Interviewer: What surface of the target does the binder cover?

Designer: The target is a nuclear transport factor 2 family protein from Actinomycetota. The binder's opening loop follows an exposed strand, while its two helices cover the target's alanine-rich C-terminal helix and a neighbouring helix. All structures and outcomes here are computed, with no experimental confirmation.

Interviewer: The target sequence is: MTVESTALQDQLDIMRLHHRYAWCLDHRDWSGLAGCFVDDAVVDYGTLGGDLVGAATVADFCRSVLEGLDASQHLIGNTMADVDGDEATATCYFQAQHVFVSDNGANTYLVAGTYTDQLRRVSDGWRIVRRTLTPMWRDGNAGVFAEAAARLAART

The starting binder is: RIVIFGNEEEEEEYEDAWEFFAEFIKLMRARRKLEKNPDANGEDKEELKKLEKEFEKMYEEMMKIAKKREN

What does the first trial, R1S/F20S, do?

Designer: Computed binding goes down. The binder's Arg1 hydrogen-bonds to the target's Asp139 through backbone, and Phe20, in the first helix, covers the target's Ala146 and Ala149. Serine offers little nonpolar surface, but the variant has no reliable pose, and the two effects can't be separated.

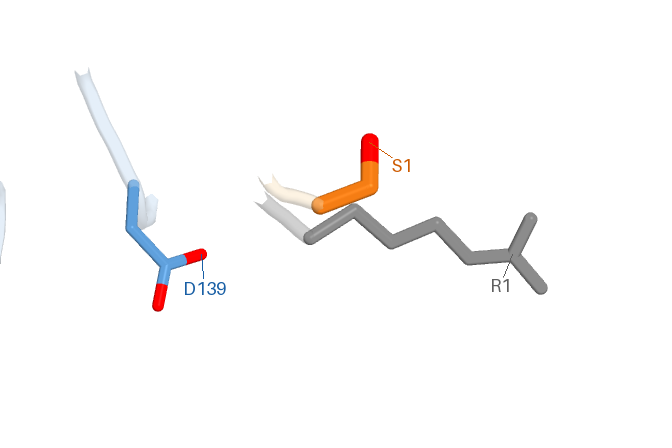
R1S is shown near Asp139, with the old side chain gray, the new one orange and target residues blue. Each close-up shows one of several predicted models, with close polar atoms joined by dashes; some don't hold up in repeat predictions, and the text doesn't count them.

Interviewer: What about F5L?

Designer: Computed binding holds steady, so the starting design remains the current lead. Like Phe5, leucine lies along the target's strand from Pro135 to Arg138 and hydrogen-bonds backbone to backbone with Met136. The ring seems dispensable.

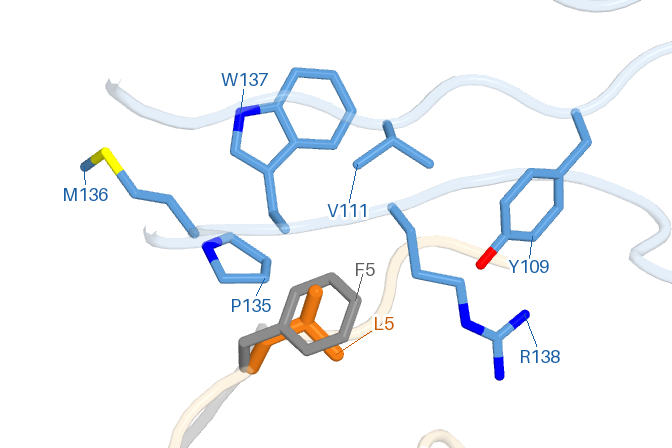
F5L is shown with Pro135 through Arg138.

Interviewer: And M62E?

Designer: It sends computed binding down, with no dependable placement. Met62, in the binder's second helix, rests on the target's Ala146. A charge there probably sheds water without finding a partner.

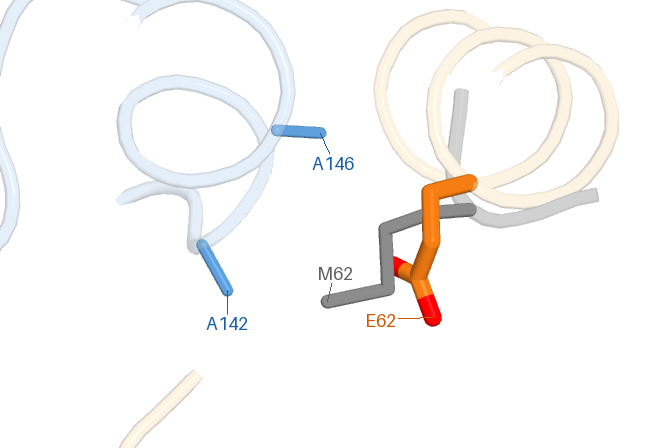
M62E is overlaid on the earlier pose beside Ala142 and Ala146.

Interviewer: How does E11Y/Y59F fare?

Designer: Computed binding goes down. The binder's Glu11 sits against the target's Leu48, and Tyr59 against Ala146 and Ala150. One replacement trades charge for bulk and the other removes a hydroxyl, but with the pose uncertain, neither can be singled out.

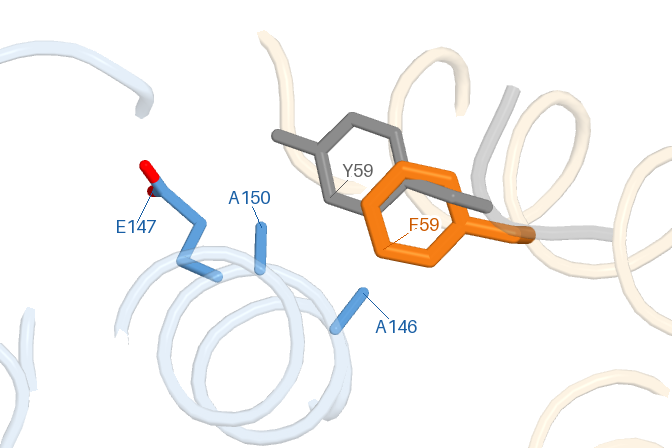
Y59F is shown with Ala146, Glu147 and Ala150.

Interviewer: What happens with F20V?

Designer: Down goes computed binding, and the model can't place the binder with confidence. Valine is nonpolar but short, so covering the target's Ala146 and Ala149 may take Phe20's reach, which serine also lacks.

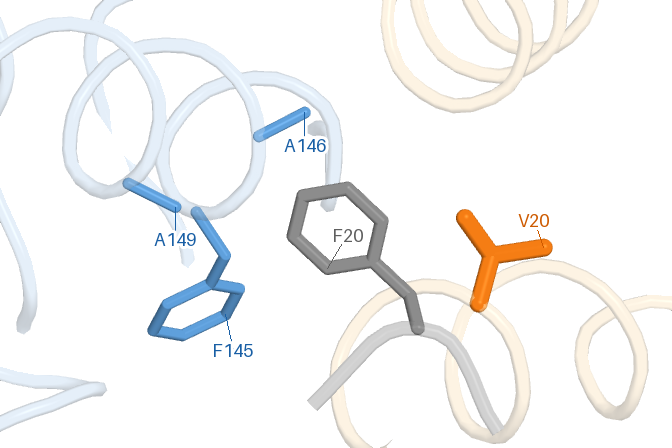
F20V is overlaid on the earlier pose beside Phe145, Ala146 and Ala149.

Interviewer: And F21L/R69M?

Designer: Computed binding goes up, and this becomes the current lead. Leu21 keeps the phenylalanine's contacts with the target's Val65 and Phe145 but leaves Phe61. Near the binder's end, Arg69 sits close to the target's likewise positive Arg138, whereas neutral Met69 just grazes it. Relieving that repulsion may help, though either replacement could be responsible.

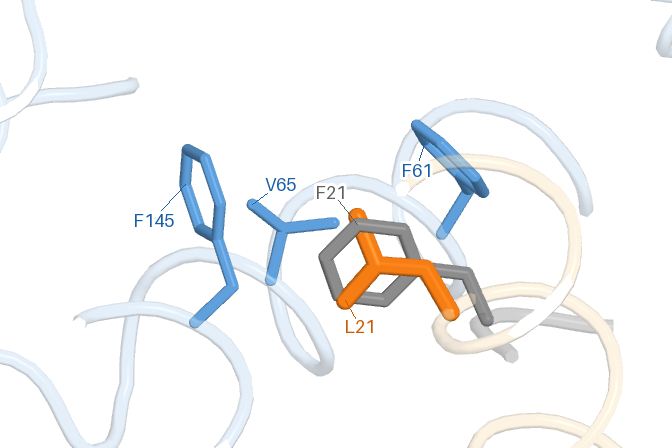
F21L is shown with Phe61, Val65 and Phe145.

Interviewer: What does Y59D/M63K do?

Designer: Computed binding goes down sharply, leaving no trustworthy pose. The binder's Tyr59 covers the target's Ala146 and Ala150, and Met63 leans on Glu147. Lysine could in principle pair with that glutamate, but two new charges may be too costly on this largely nonpolar helix face.

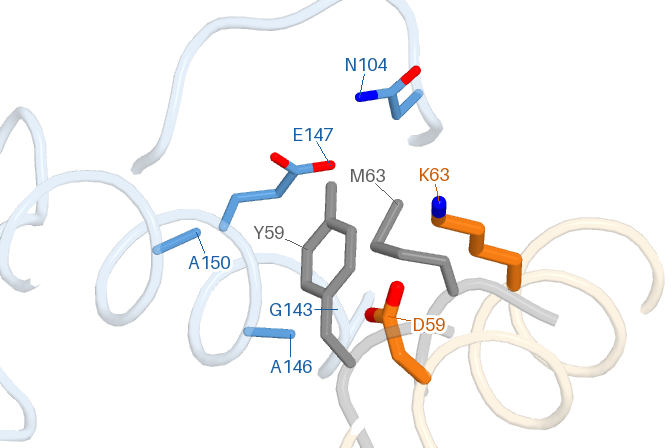
Y59D/M63K is shown with Ala146, Glu147 and Ala150.

Interviewer: What about F5L on the current lead?

Designer: Again computed binding is essentially unchanged, and Phe5 stays. Leucine reproduces both the packing along the target's strand and the backbone bond to Met136.

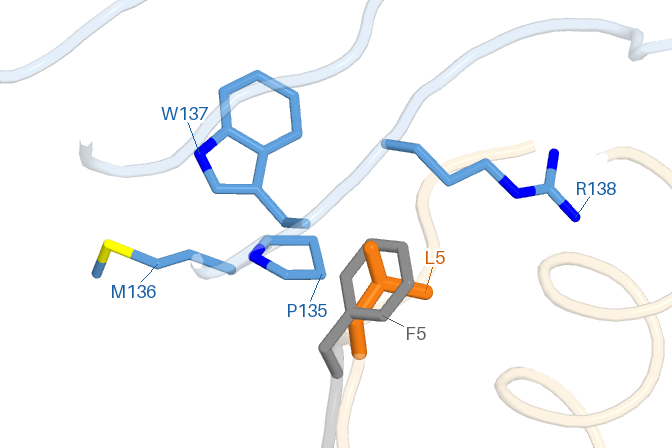
F5L is shown with Pro135, Met136, Trp137 and Arg138.

Interviewer: And F24M/R31K?

Designer: Computed binding goes up a great deal, and both replacements are carried forward. In the binder's first helix, Phe24 contacts the target's Ser64, Ala149 and Leu152, while Met24 lies on Ala146 instead. Arg31 hydrogen-bonds to the backbone of the target's Ala153, which Lys31 only brushes. Meanwhile the binder's Trp18 gains the target's Val65, and Met28 gains Leu152. Flexible methionine may let the helix settle better, but neither replacement is tested alone.

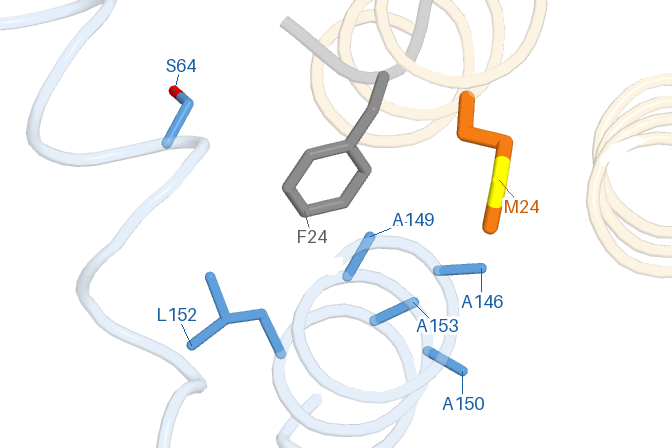
F24M is shown with Ser64, Ala146, Ala149 and Leu152.

Interviewer: How does M69G/E70I turn out?

Designer: Computed binding goes down steeply. The binder's Met69 by now packs against the target's Arg138 and Ala142, whereas glycine holds no lasting contact. Glu70 lies on the target's Gly140 and Asn141, but isoleucine moves to the loop from Asp103 to Gly105. The helix end seems to lose its seat, perhaps because glycine also destabilizes helices.

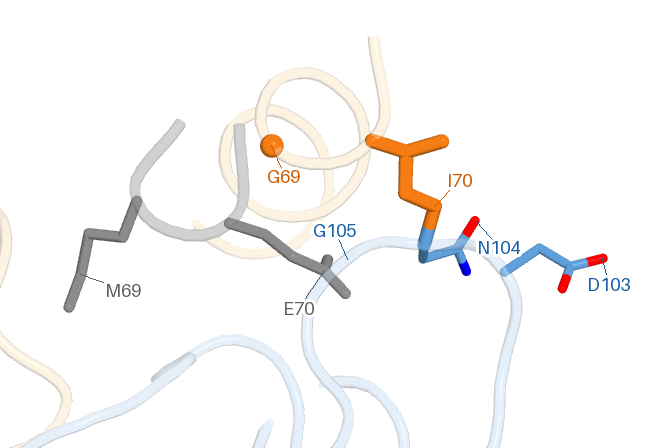
M69G/E70I is shown near Asp103, Asn104 and Gly105, with the old binder overlaid on the new pose.

Interviewer: And E35M/F55Y?

Designer: Computed binding goes down by a wide margin, and the pose becomes uncertain. The binder's Glu35 touches the target's Thr156, and Phe55 covers Ala149, Ala150 and Ala153. A hydroxyl may sit poorly among those methyl groups, though Met35 could contribute.

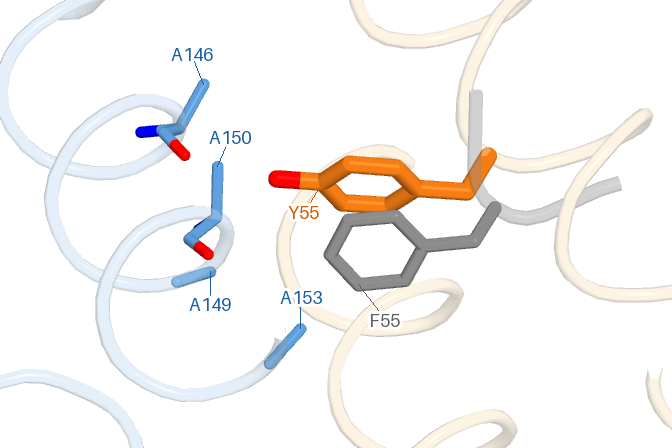
F55Y is overlaid on the earlier pose beside Ala149, Ala150 and Ala153.

Interviewer: What comes of R29Y?

Designer: It takes computed binding a long way down. Arg29, in the binder's first helix, forms a salt bridge with the target's Asp60 and a hydrogen bond with Ser64. Tyrosine instead packs on Leu52 and bonds to the backbone of Asp51 and Val53, and the binder shifts. Arginine's polar partners probably help hold the helix in register.

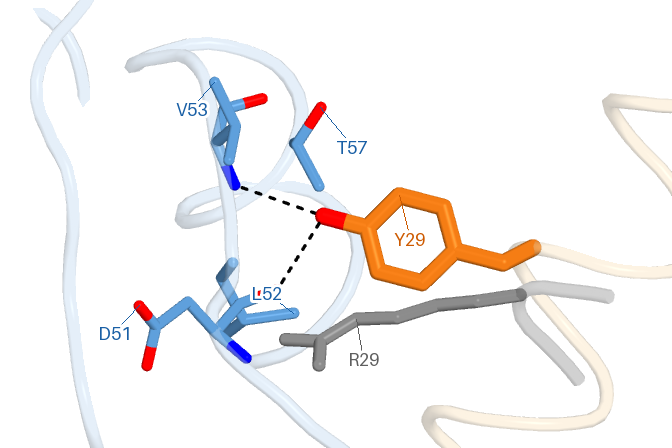
R29Y is shown near Asp51, Leu52 and Val53, with the old binder overlaid on the new pose.

Interviewer: And V3K?

Designer: Computed binding goes up, giving a new current lead. In the opening loop, Lys3 keeps valine's packing and backbone bond with the target's Arg138, and the binder's Met69 gains a backbone hydrogen bond to that residue. Yet lysine also brings a like charge close, so the contacts don't fully explain the gain.

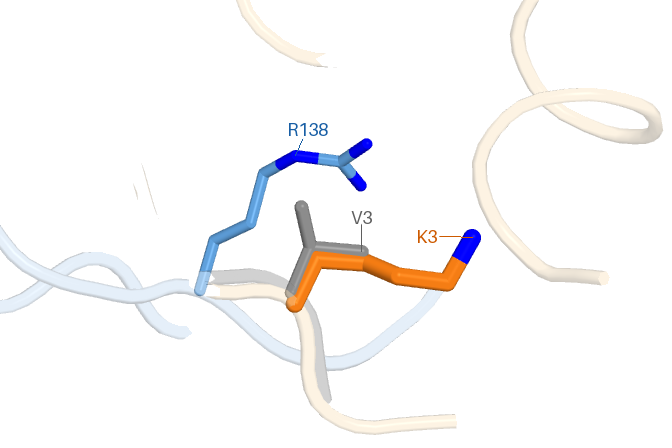
V3K is shown with Arg138.

Interviewer: What about E15H/M63N?

Designer: Computed binding goes down. The binder's Glu15 packs on the target's Thr47, while histidine hydrogen-bonds to its backbone. Met63 covers the target's Gly143 and Glu147, while asparagine bonds to Asn104 instead. The new polar contacts may not repay the lost packing.

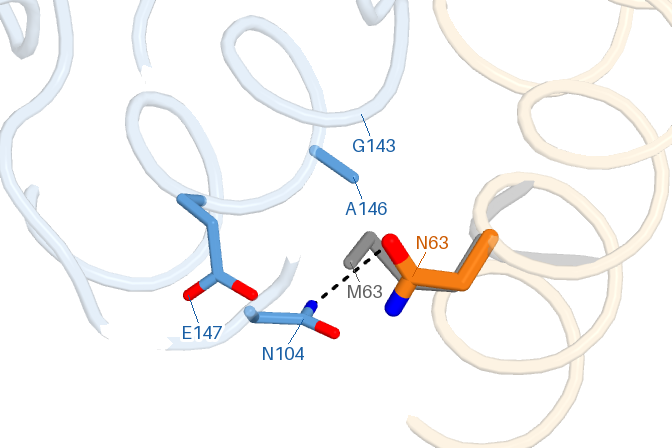
M63N is shown with Asn104, Gly143 and Glu147.

Interviewer: And I2V/M28I?

Designer: Computed binding stays level, so neither is kept. Val2 retains isoleucine's contact with the target's Asp139 and adds Trp137. Ile28 keeps methionine's contact with the target's Ala153 but swaps Leu152 for Ala149. These look like even trades of nonpolar surface.

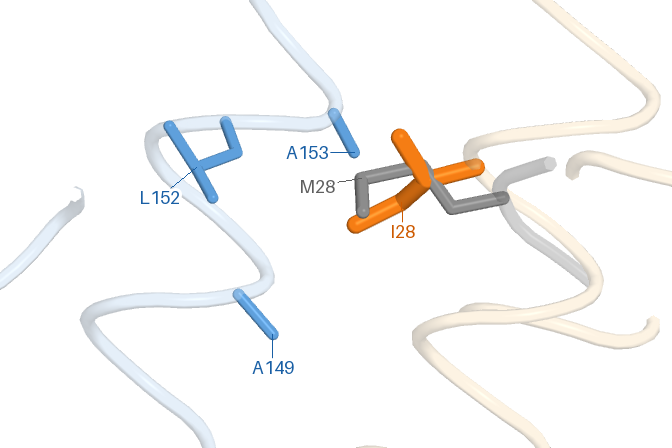
M28I is shown with Ala149, Leu152 and Ala153.

Interviewer: How does F5E/K31R do?

Designer: Computed binding goes down heavily, with no convincing pose. The binder's Lys31 scarcely reaches the target's Ala153, and arginine occupies that position in earlier, well-placed designs. That points tentatively to Glu5, which puts a charge where phenylalanine or leucine covers the target's Pro135 through Arg138.

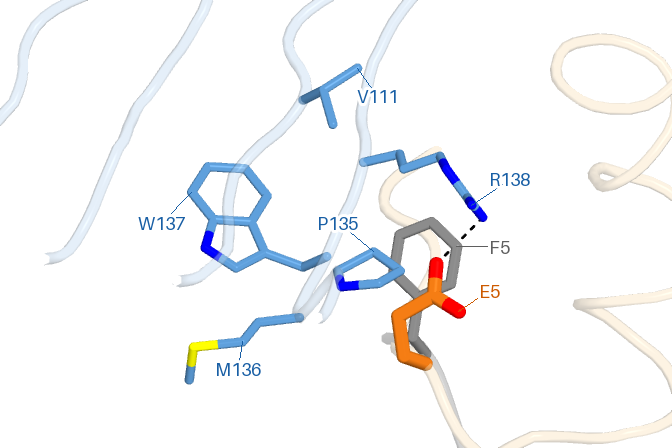
F5E is shown with Val111 and Pro135 through Arg138.

Interviewer: And I4F/M28V?

Designer: Computed binding is about the same, and the current lead stands. Phe4 packs on the target's Trp137, which Ile4 only skims. Val28 keeps methionine's contacts with the target's Leu152 and Ala153 and adds Ala149, but the binder's Arg32 loses its backbone bond to Leu152. Gains and losses may cancel.

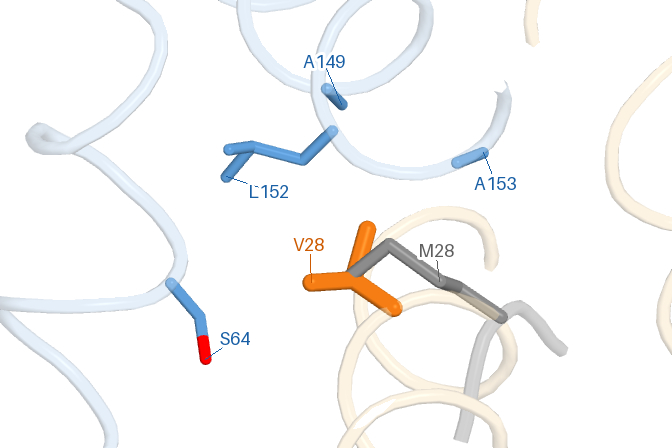
M28V is shown with Ala149, Leu152 and Ala153.

Interviewer: What does M63F/E70L do?

Designer: Computed binding goes down markedly, and no placement is credible. A rigid ring may not fit where the binder's Met63 meets the target's Gly143 and Glu147, or leucine may suit Gly140 and Asn141 less well than Glu70 does.

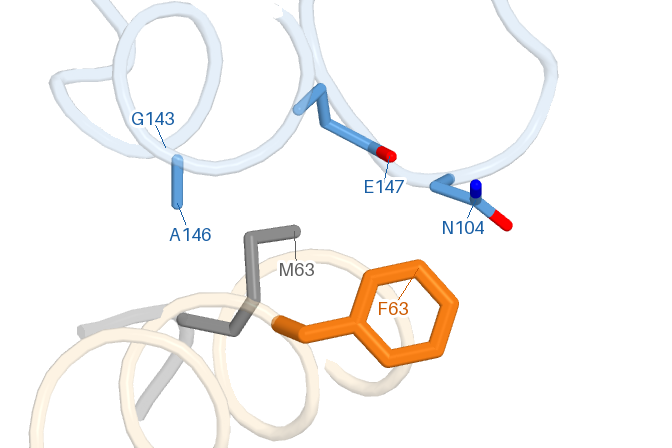
M63F is shown with Asn104, Gly143, Ala146 and Glu147.

Interviewer: Which design is best overall?

Designer: The one carrying V3K/F21L/F24M/R31K/R69M. Its computed binding is far above the start's, with a confidently predicted interface.

Its sequence is: RIKIFGNEEEEEEYEDAWEFLAEMIKLMRAKRKLEKNPDANGEDKEELKKLEKEFEKMYEEMMKIAKKMEN

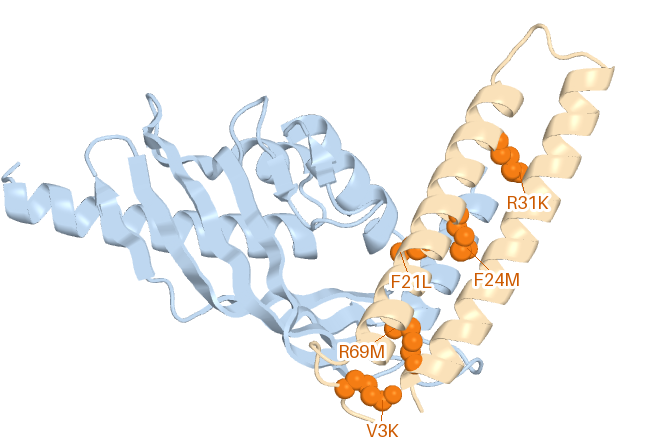
The final complex shows the target in pale blue, the binder in pale orange and the replaced side chains as orange spheres.

Interviewer: What does this target want from a binder?

Designer: Along the target's strand, the predictions favor backbone pairing from binder positions 3 and 5, with lysine at 3 and phenylalanine or leucine at 5. They favor nonpolar cover for the target's Val65 and Phe145 from Trp18 and Leu21, and for its alanine-rich helix from Met24, Phe55, Tyr59, Met62 and Met63, with Phe20 retained. Position 28 appears to accept methionine, isoleucine or valine. At the edges, they favor Arg29 facing the target's Asp60 and Ser64, Met69 beside Arg138, and Glu70 against Gly140 and Asn141.

The clearest things to avoid are a small residue at 20, a negative charge at 62 and tyrosine at 29. Paired replacements also argue, less firmly, against charge at 5 or 59 and against changing 55, 63 or 70.